User: The target is a DUF2787 domain-containing protein from Lentisphaera araneosa HTCC2155: MNCLGLTINPKLNLLLTAIIMDHDVSRKSLTINFRDPNYSAERGGFHPVEIMIDERELIQYITDFSYLGRGAYPDLSKEIEFDFRNQIFCHLQREYALQDGAQVFKLWQANFVAYNDLGAYQIEVSIS

The starting binder is a nanobody: EVQLVESGGGLVQAGGSLRLSCVASGIPHAFISAAWYRQPPGNERDWVATIDVFGTEYADSVKGRFTVSRDNAKNTLYLQMNSLEPEDTATYYCWDEFLGIWGQGTLVTVSS

Predicted complex (target, then binder):
């Protein structure tokens, strides 16, 4: 697996490779959703994550979501995104050059892998 | 489990100083993007200061008096509070943005 412009964590690479092998879908784009079933605006929890991988096994984006907004109707919104296709790092609706997010990406990946090792997520794969 | 625990609150005279700490446990790298908030008695929770990889920001009411910082090796977020005023009396909470969780709070009381 390759993240154009940034370094993929080896444990994240192994995880994504195993998911792709389990689905045996060469030449197909995949969208992988990681979801903590206990996450809510009220209780908090592990934020949902979406990773898109194209038919060439190139990661197109990694997006972390959180509940944002006011009152009784908070909505899931993009909190942080690494957009490898467009070379953009997004945080809370602000855009930066991808390389400005390199330190965040390194730390974010280590945390994500740690959460996955703790069993935080249900994993859903969509083929497109 | 992942937890944030604040400490360092207490009773202090106006003009005094306190340093608050917030320690994260159960996660390798806390406070990548984080903030301090405070809730005065009988009022809403107000933003105080934010720290992320791009810098720091402060509410106008605390600029020049408060400093937010972090120690990545200790997974600890700090708030240094100087020149304290009675209006600074509140329960102070740390917030980790990427985790979306709050600490339990530490009470600061500034006497006149």
């Amino acid at each position: 697996m390759n993240c154009l412009g940034l370094t993929i964590n080896p444990k994240l690479n192994l995880l994504l490779t195993a998911i792709i092998m389990d689905h045996d879908v060469s030449r197909k784009s995949l969208t992988i959703n990681f979801r903590d079933p206990n996450y809510s605006a009220e209780r908090g929890g592990f934020h949902p994550v979406e990773i898109m991988i194209d038919e060439r096994e190139l990661i197109q984006y990694i997006t972390d979501f959180s509940y944002l907004g006011r009152g009784a109707y908070p909505d899931l919104s993009k909190e942080i995104e690494f957009d490898f296709r467009n070379q953009i790092f997004c945080h809370l609706q602000r855009e930066y050059a991808l390389q400005d997010g390199a330190q965040v990406f390194k730390l974010w990946q280590a945390n994500f892998v740690a959460y996955n090792d703790l069993g935080a997520y249900q994993i859903e794969v969509s083929i497109s | 489990e992942v937890q944030l625990v604040e400490s360092g609150g207490g009773l202090v005279q106006a003009g005094g100083s306190l340093r608050l700490s917030c320690v994260a446990s159960g996660i390798p790298h806390a406070f990548i993007s984080a903030a301090w908030y405070r809730q005065p008695p009988g009022n809403e929770r107000d933003w105080v200061a934010t720290i992320d990889v791009f810098g720091t920001e402060y509410a106008d009411s605390v600029k020049g008096r408060f400093t937010v910082s972090r120690d990545n090796a200790k997974n600890t977020l700090y708030l240094q509070m100087n020149s304290l005023e009675p209006e600074d009396t509140a329960t102070y909470y740390c917030w980790d943005e990427f985790l979306g969780i709050w600490g339990q709070g530490t009470l600061v009381t500034v006497s006149s």

Where do they meet?

Model: Numbering runs sequentially along each chain, without an antibody scheme. The nanobody's CDR1 lies against the target's helical L107, N111, A114 and Y115. CDR2 meets target V104 and strand residues F89 and Y96, while CDR3 reaches strand residues E79, I80 and H91 and the loop around H47. All structures and binding outcomes here are computed, and none has been measured.

User: Should I expect the binder mutation G100L to boost binding?

Model: No, expect a decline. G100, in CDR3, only grazes target G44 and H47, and the leucine mutant has no reliable pose. The loop may need glycine's small size or flexibility.

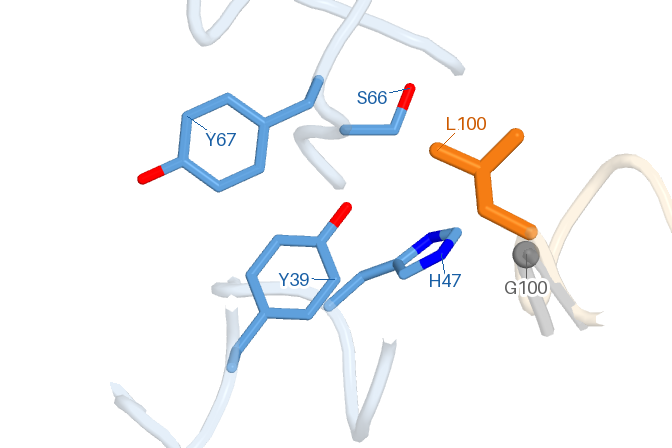
G100L near target Y39, H47, S66 and Y67, with the old side chain gray, the new one orange and target residues blue. Dashes in these pictures mark polar contacts in a single prediction; the text goes by what most predictions agree on, which may be fewer bonds.

User: What's G100R likely to do to binding?

Model: Likely diminish it. Arginine also leaves the pose uncertain, suggesting that a large side chain is awkward here whether oily or charged. The starting design remains the current lead.

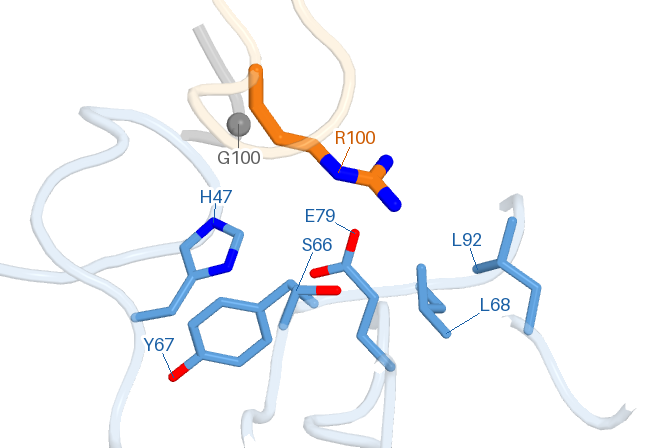
G100R near target H47, S66, Y67 and E79.

User: If the L99M mutant were made, would it lose grip on the target?

Model: No, its grip is predicted to tighten. In CDR3, L99 touches target Y115. Methionine keeps that contact, adds target F46 and forms a backbone-to-backbone hydrogen bond with target G45. Its flexible, unbranched chain may let the loops settle together. This becomes the current lead.

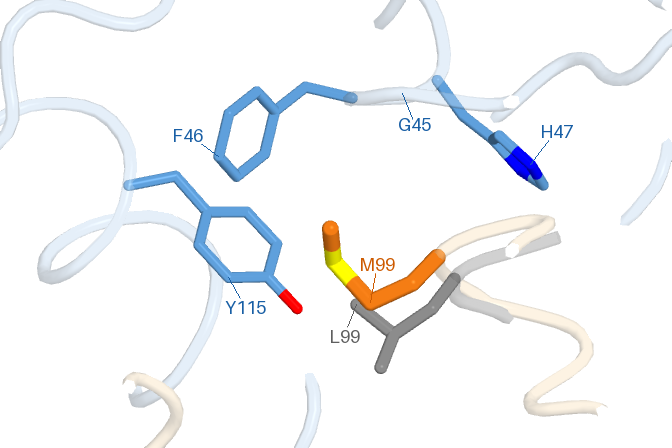
L99M with target G45, F46, H47 and Y115.

User: Explain what F54R does to binding.

Model: It is predicted to impair binding severely. F54, in CDR2, rests against the target's aromatic F89 and Y96. Arginine replaces that ring with a charged chain, but without a dependable pose the cause stays unclear.

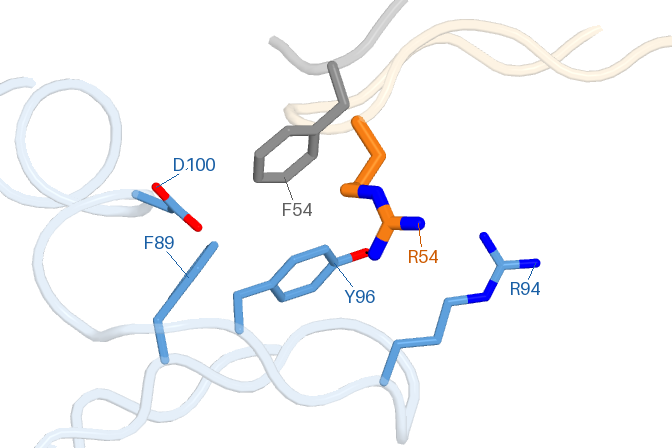
F54R near target F89, R94, Y96 and D100.

User: Should I expect F54V+E97D+F98Y to boost binding?

Model: No, expect a steep decline, with no convincing pose. Besides shrinking F54, this alters CDR3, where E97 hydrogen-bonds to target H91 and F98 nestles against target I80, V104 and W108. No single mutation can be blamed.

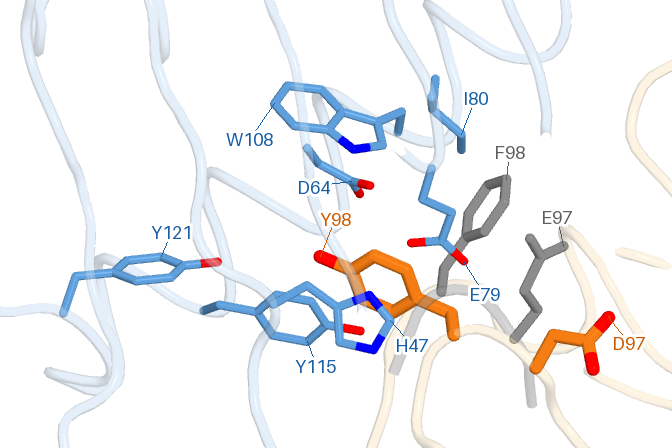
F98Y and E97D near target H47, E79, I80 and W108.

User: What's V53F likely to do to binding?

Model: Likely enhance it. In CDR2, V53 reaches only target V104. Phenylalanine keeps that contact and extends to target F89 and H91, plausibly covering a largely hydrophobic patch that valine cannot span. The current lead is now L99M+V53F.

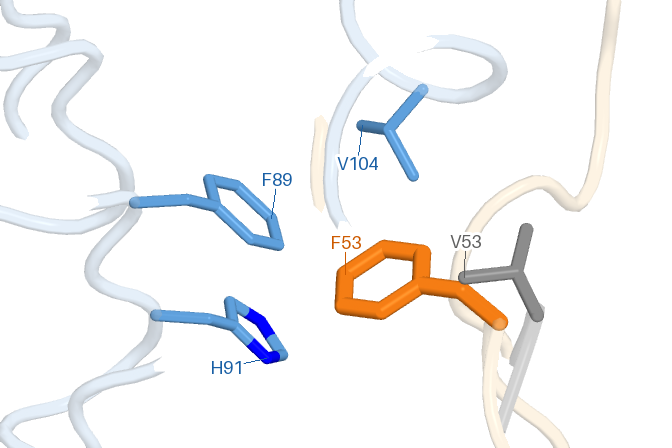
V53F with target F89, H91 and V104.

User: Would H29R+F54Y+F98L lose grip on the target?

Model: Yes, its grip is predicted to loosen greatly. H29, in CDR1, lies against target L107 and makes a backbone hydrogen bond with target N111. It changes alongside the contacting rings of F54 and F98, and no trustworthy pose emerges to separate the effects.

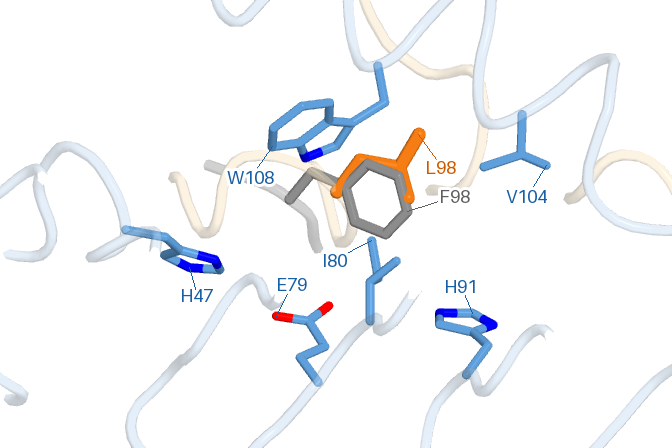
F98L near target I80, H91, V104 and W108.

User: Explain what S33T does to binding.

Model: It impairs predicted binding. In CDR1, threonine's extra methyl turns a glancing touch on target H91 into real packing. However, binder P28 loses target N111, and M99 loses its packing against target G45, perhaps because the binder shifts slightly.

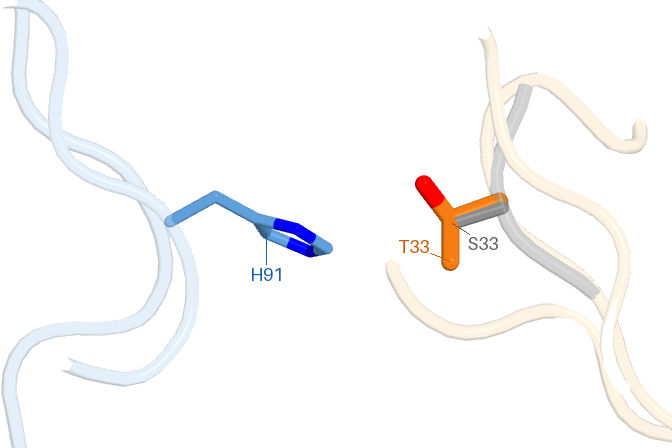
S33T beside target H91.

User: Should I expect G100R to boost binding in the current lead?

Model: No, expect a large decline. Glycine skims target R43, G44, G45 and H47, whereas arginine only brushes target H47 and S66 through L68. Binder E97 also loses its packing with target E79 and H91 and its hydrogen bond to H91, suggesting that the bulk displaces CDR3.

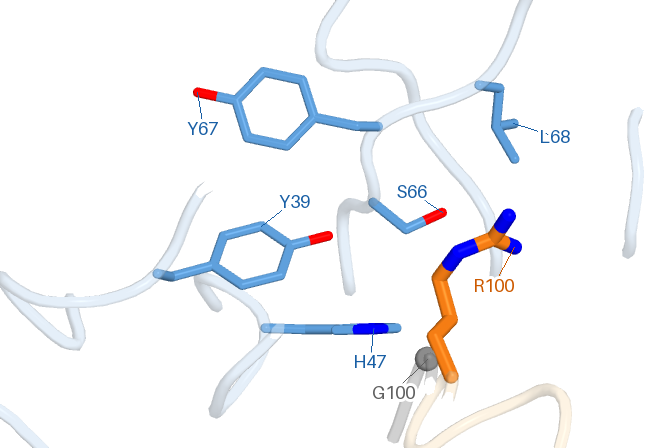
G100R with target H47, S66, Y67 and L68.

User: What's I32W+F53T+E97G likely to do to binding?

Model: Likely diminish it sharply, and the pose is unresolved. The mutant enlarges CDR1's I32 beside target L107, removes the F53 ring and deletes the E97 side chain that bonds to target H91. Any of these could contribute.

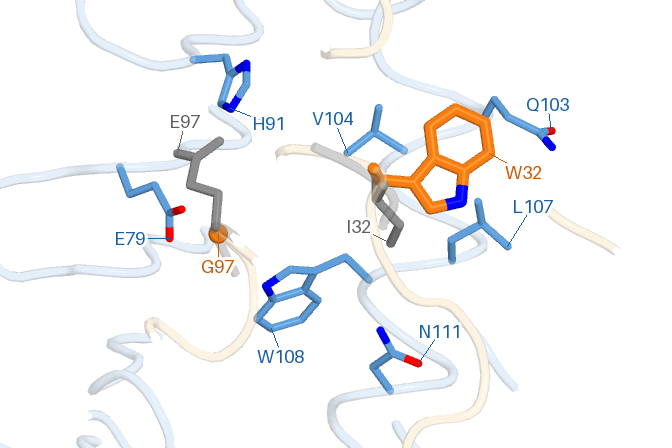
E97G and I32W near target E79, H91, V104 and L107.

User: Would F53Y lose grip on the target?

Model: Yes, its grip is expected to loosen. Tyrosine keeps target V104 but trades target F89 and H91 for Q103, and binder M99 loses packing against target G45. The hydroxyl may steer the ring off the patch that phenylalanine covers.

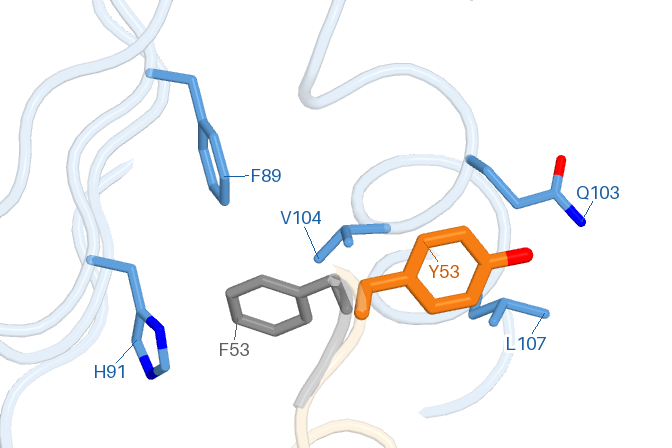
F53Y with target F89, H91, Q103 and V104.

User: Explain what F98Y does to binding.

Model: It greatly impairs modelled binding. Tyrosine keeps target E79 and I80 and gains H91, but loses V104, W108 and the backbone hydrogen bond with H47. Binder M99 loses its bond to target G45 too. The hydroxyl seems hard to accommodate without moving CDR3.

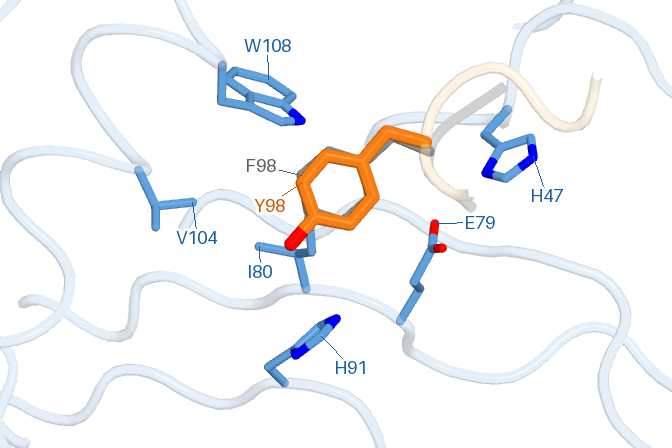
F98Y with target H47, I80, H91, V104 and W108.

User: Should I expect F54V to boost binding?

Model: No, expect essentially no change. Valine keeps target Y96 and gives up F89 and D100, while binder F53 gains contact with Y96. That neighboring ring may compensate, making an aromatic at 54 dispensable. The current lead stays L99M+V53F.

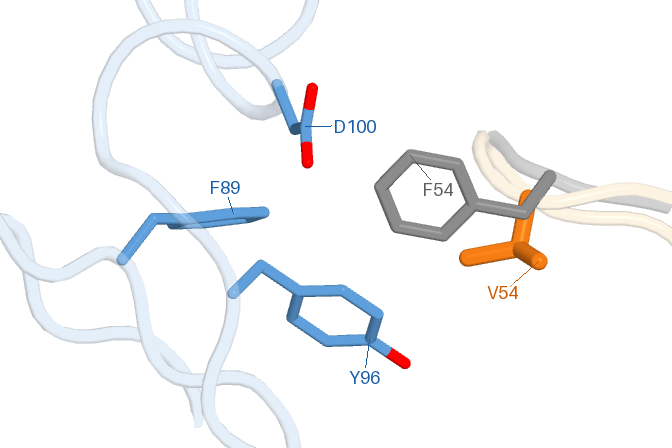
F54V with target F89, Y96 and D100.

User: What's P28F+E97S+G100Q likely to do to binding?

Model: Likely diminish it greatly, with no credible pose. CDR1's P28, which touches target N111 and A114, grows bulkier, E97 shortens and G100 gains a side chain. The result fits the other G100 mutants, though it cannot isolate that position.

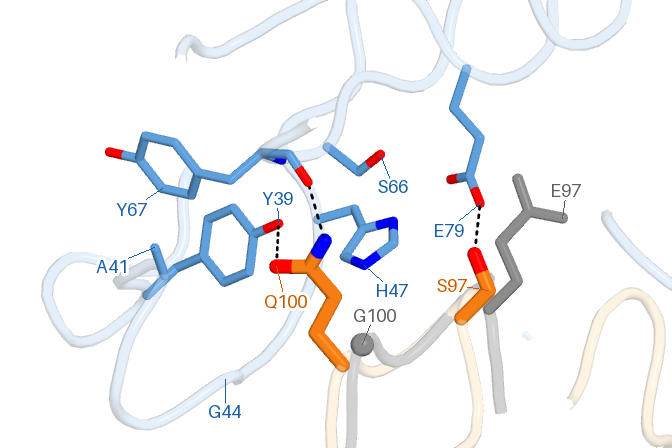
G100Q and E97S near target G44, H47, Y67 and E79.

User: Would F54G+F98R+M99L lose grip on the target?

Model: Yes, its predicted grip loosens greatly. R98 forms salt bridges with target D64 and E79 and bonds to H47, but gives up V104 and W108. G54 has no lasting contact, L99 loses target G45 and F46, and binder E97 releases target H91. The salt bridges apparently cannot offset these losses.

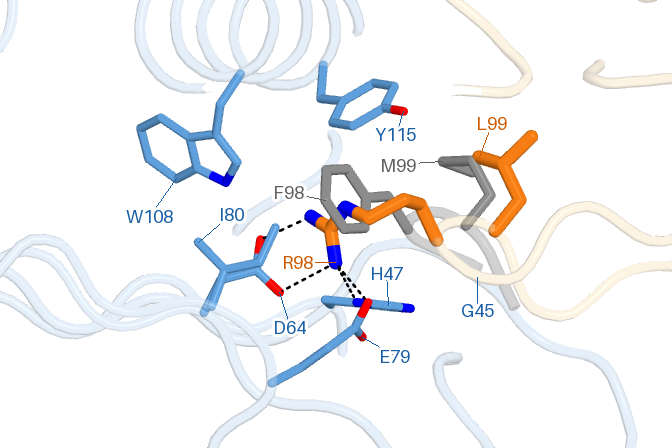
F98R and M99L with target G45, H47, D64, E79 and Y115.

User: Explain what S33T+F54R+F98G does to binding.

Model: It is predicted to enhance binding, and becomes the current lead. T33 presses against target H91, and R54 keeps Y96 while losing F89 and D100. G98 gives up the ring's packing but retains the backbone hydrogen bond with target H47. Binder F53 gains target Y96, and P28 moves from target A114 to Y115.

S33T and F54R each fare worse alone, the latter before V53F is present, so context seems to matter. Removing the F98 ring might let the loops resettle, but F98G never appears alone, and the contacts do not fully explain the gain.

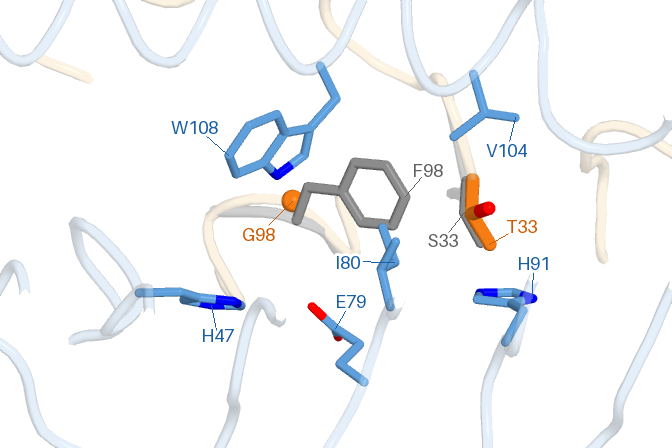
F98G and S33T with target H47, I80, H91, V104 and W108.

User: Which design is best overall?

Model: The one carrying S33T+V53F+F54R+F98G+L99M, predicted to bind far better than the start, with a confidently modelled interface: EVQLVESGGGLVQAGGSLRLSCVASGIPHAFITAAWYRQPPGNERDWVATIDFRGTEYADSVKGRFTVSRDNAKNTLYLQMNSLEPEDTATYYCWDEGMGIWGQGTLVTVSS

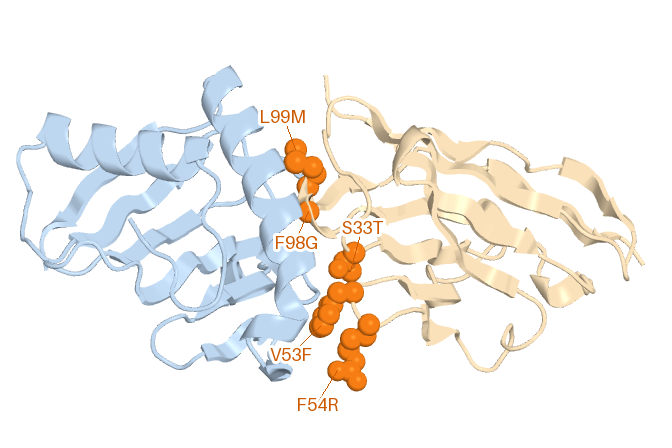
The whole final complex, with the target pale blue, the binder pale orange and side chains that differ from the start as orange spheres.

User: What does this target want from a binder?

Model: The predictions favor phenylalanine at binder position 53, covering target F89, H91, Y96 and V104, and methionine at 99, against target F46 and Y115. They also favor keeping CDR3's backbone hydrogen bonds with target G45 and H47.

Binder P28, H29 and I32 hold the target's helical face through small or moderate side chains, and E97 bonds to target H91 despite the like charge of nearby target E79. These seem worth keeping, although none is mutated alone.

With F53 present, position 54 can do without a ring. Position 98 accepts phenylalanine, or glycine alongside T33 and R54, a trio best kept together. The predictions argue against tyrosine at 53 or 98, against bulky replacements for G100, and against gaining a local contact at the cost of CDR3's hydrogen bonds.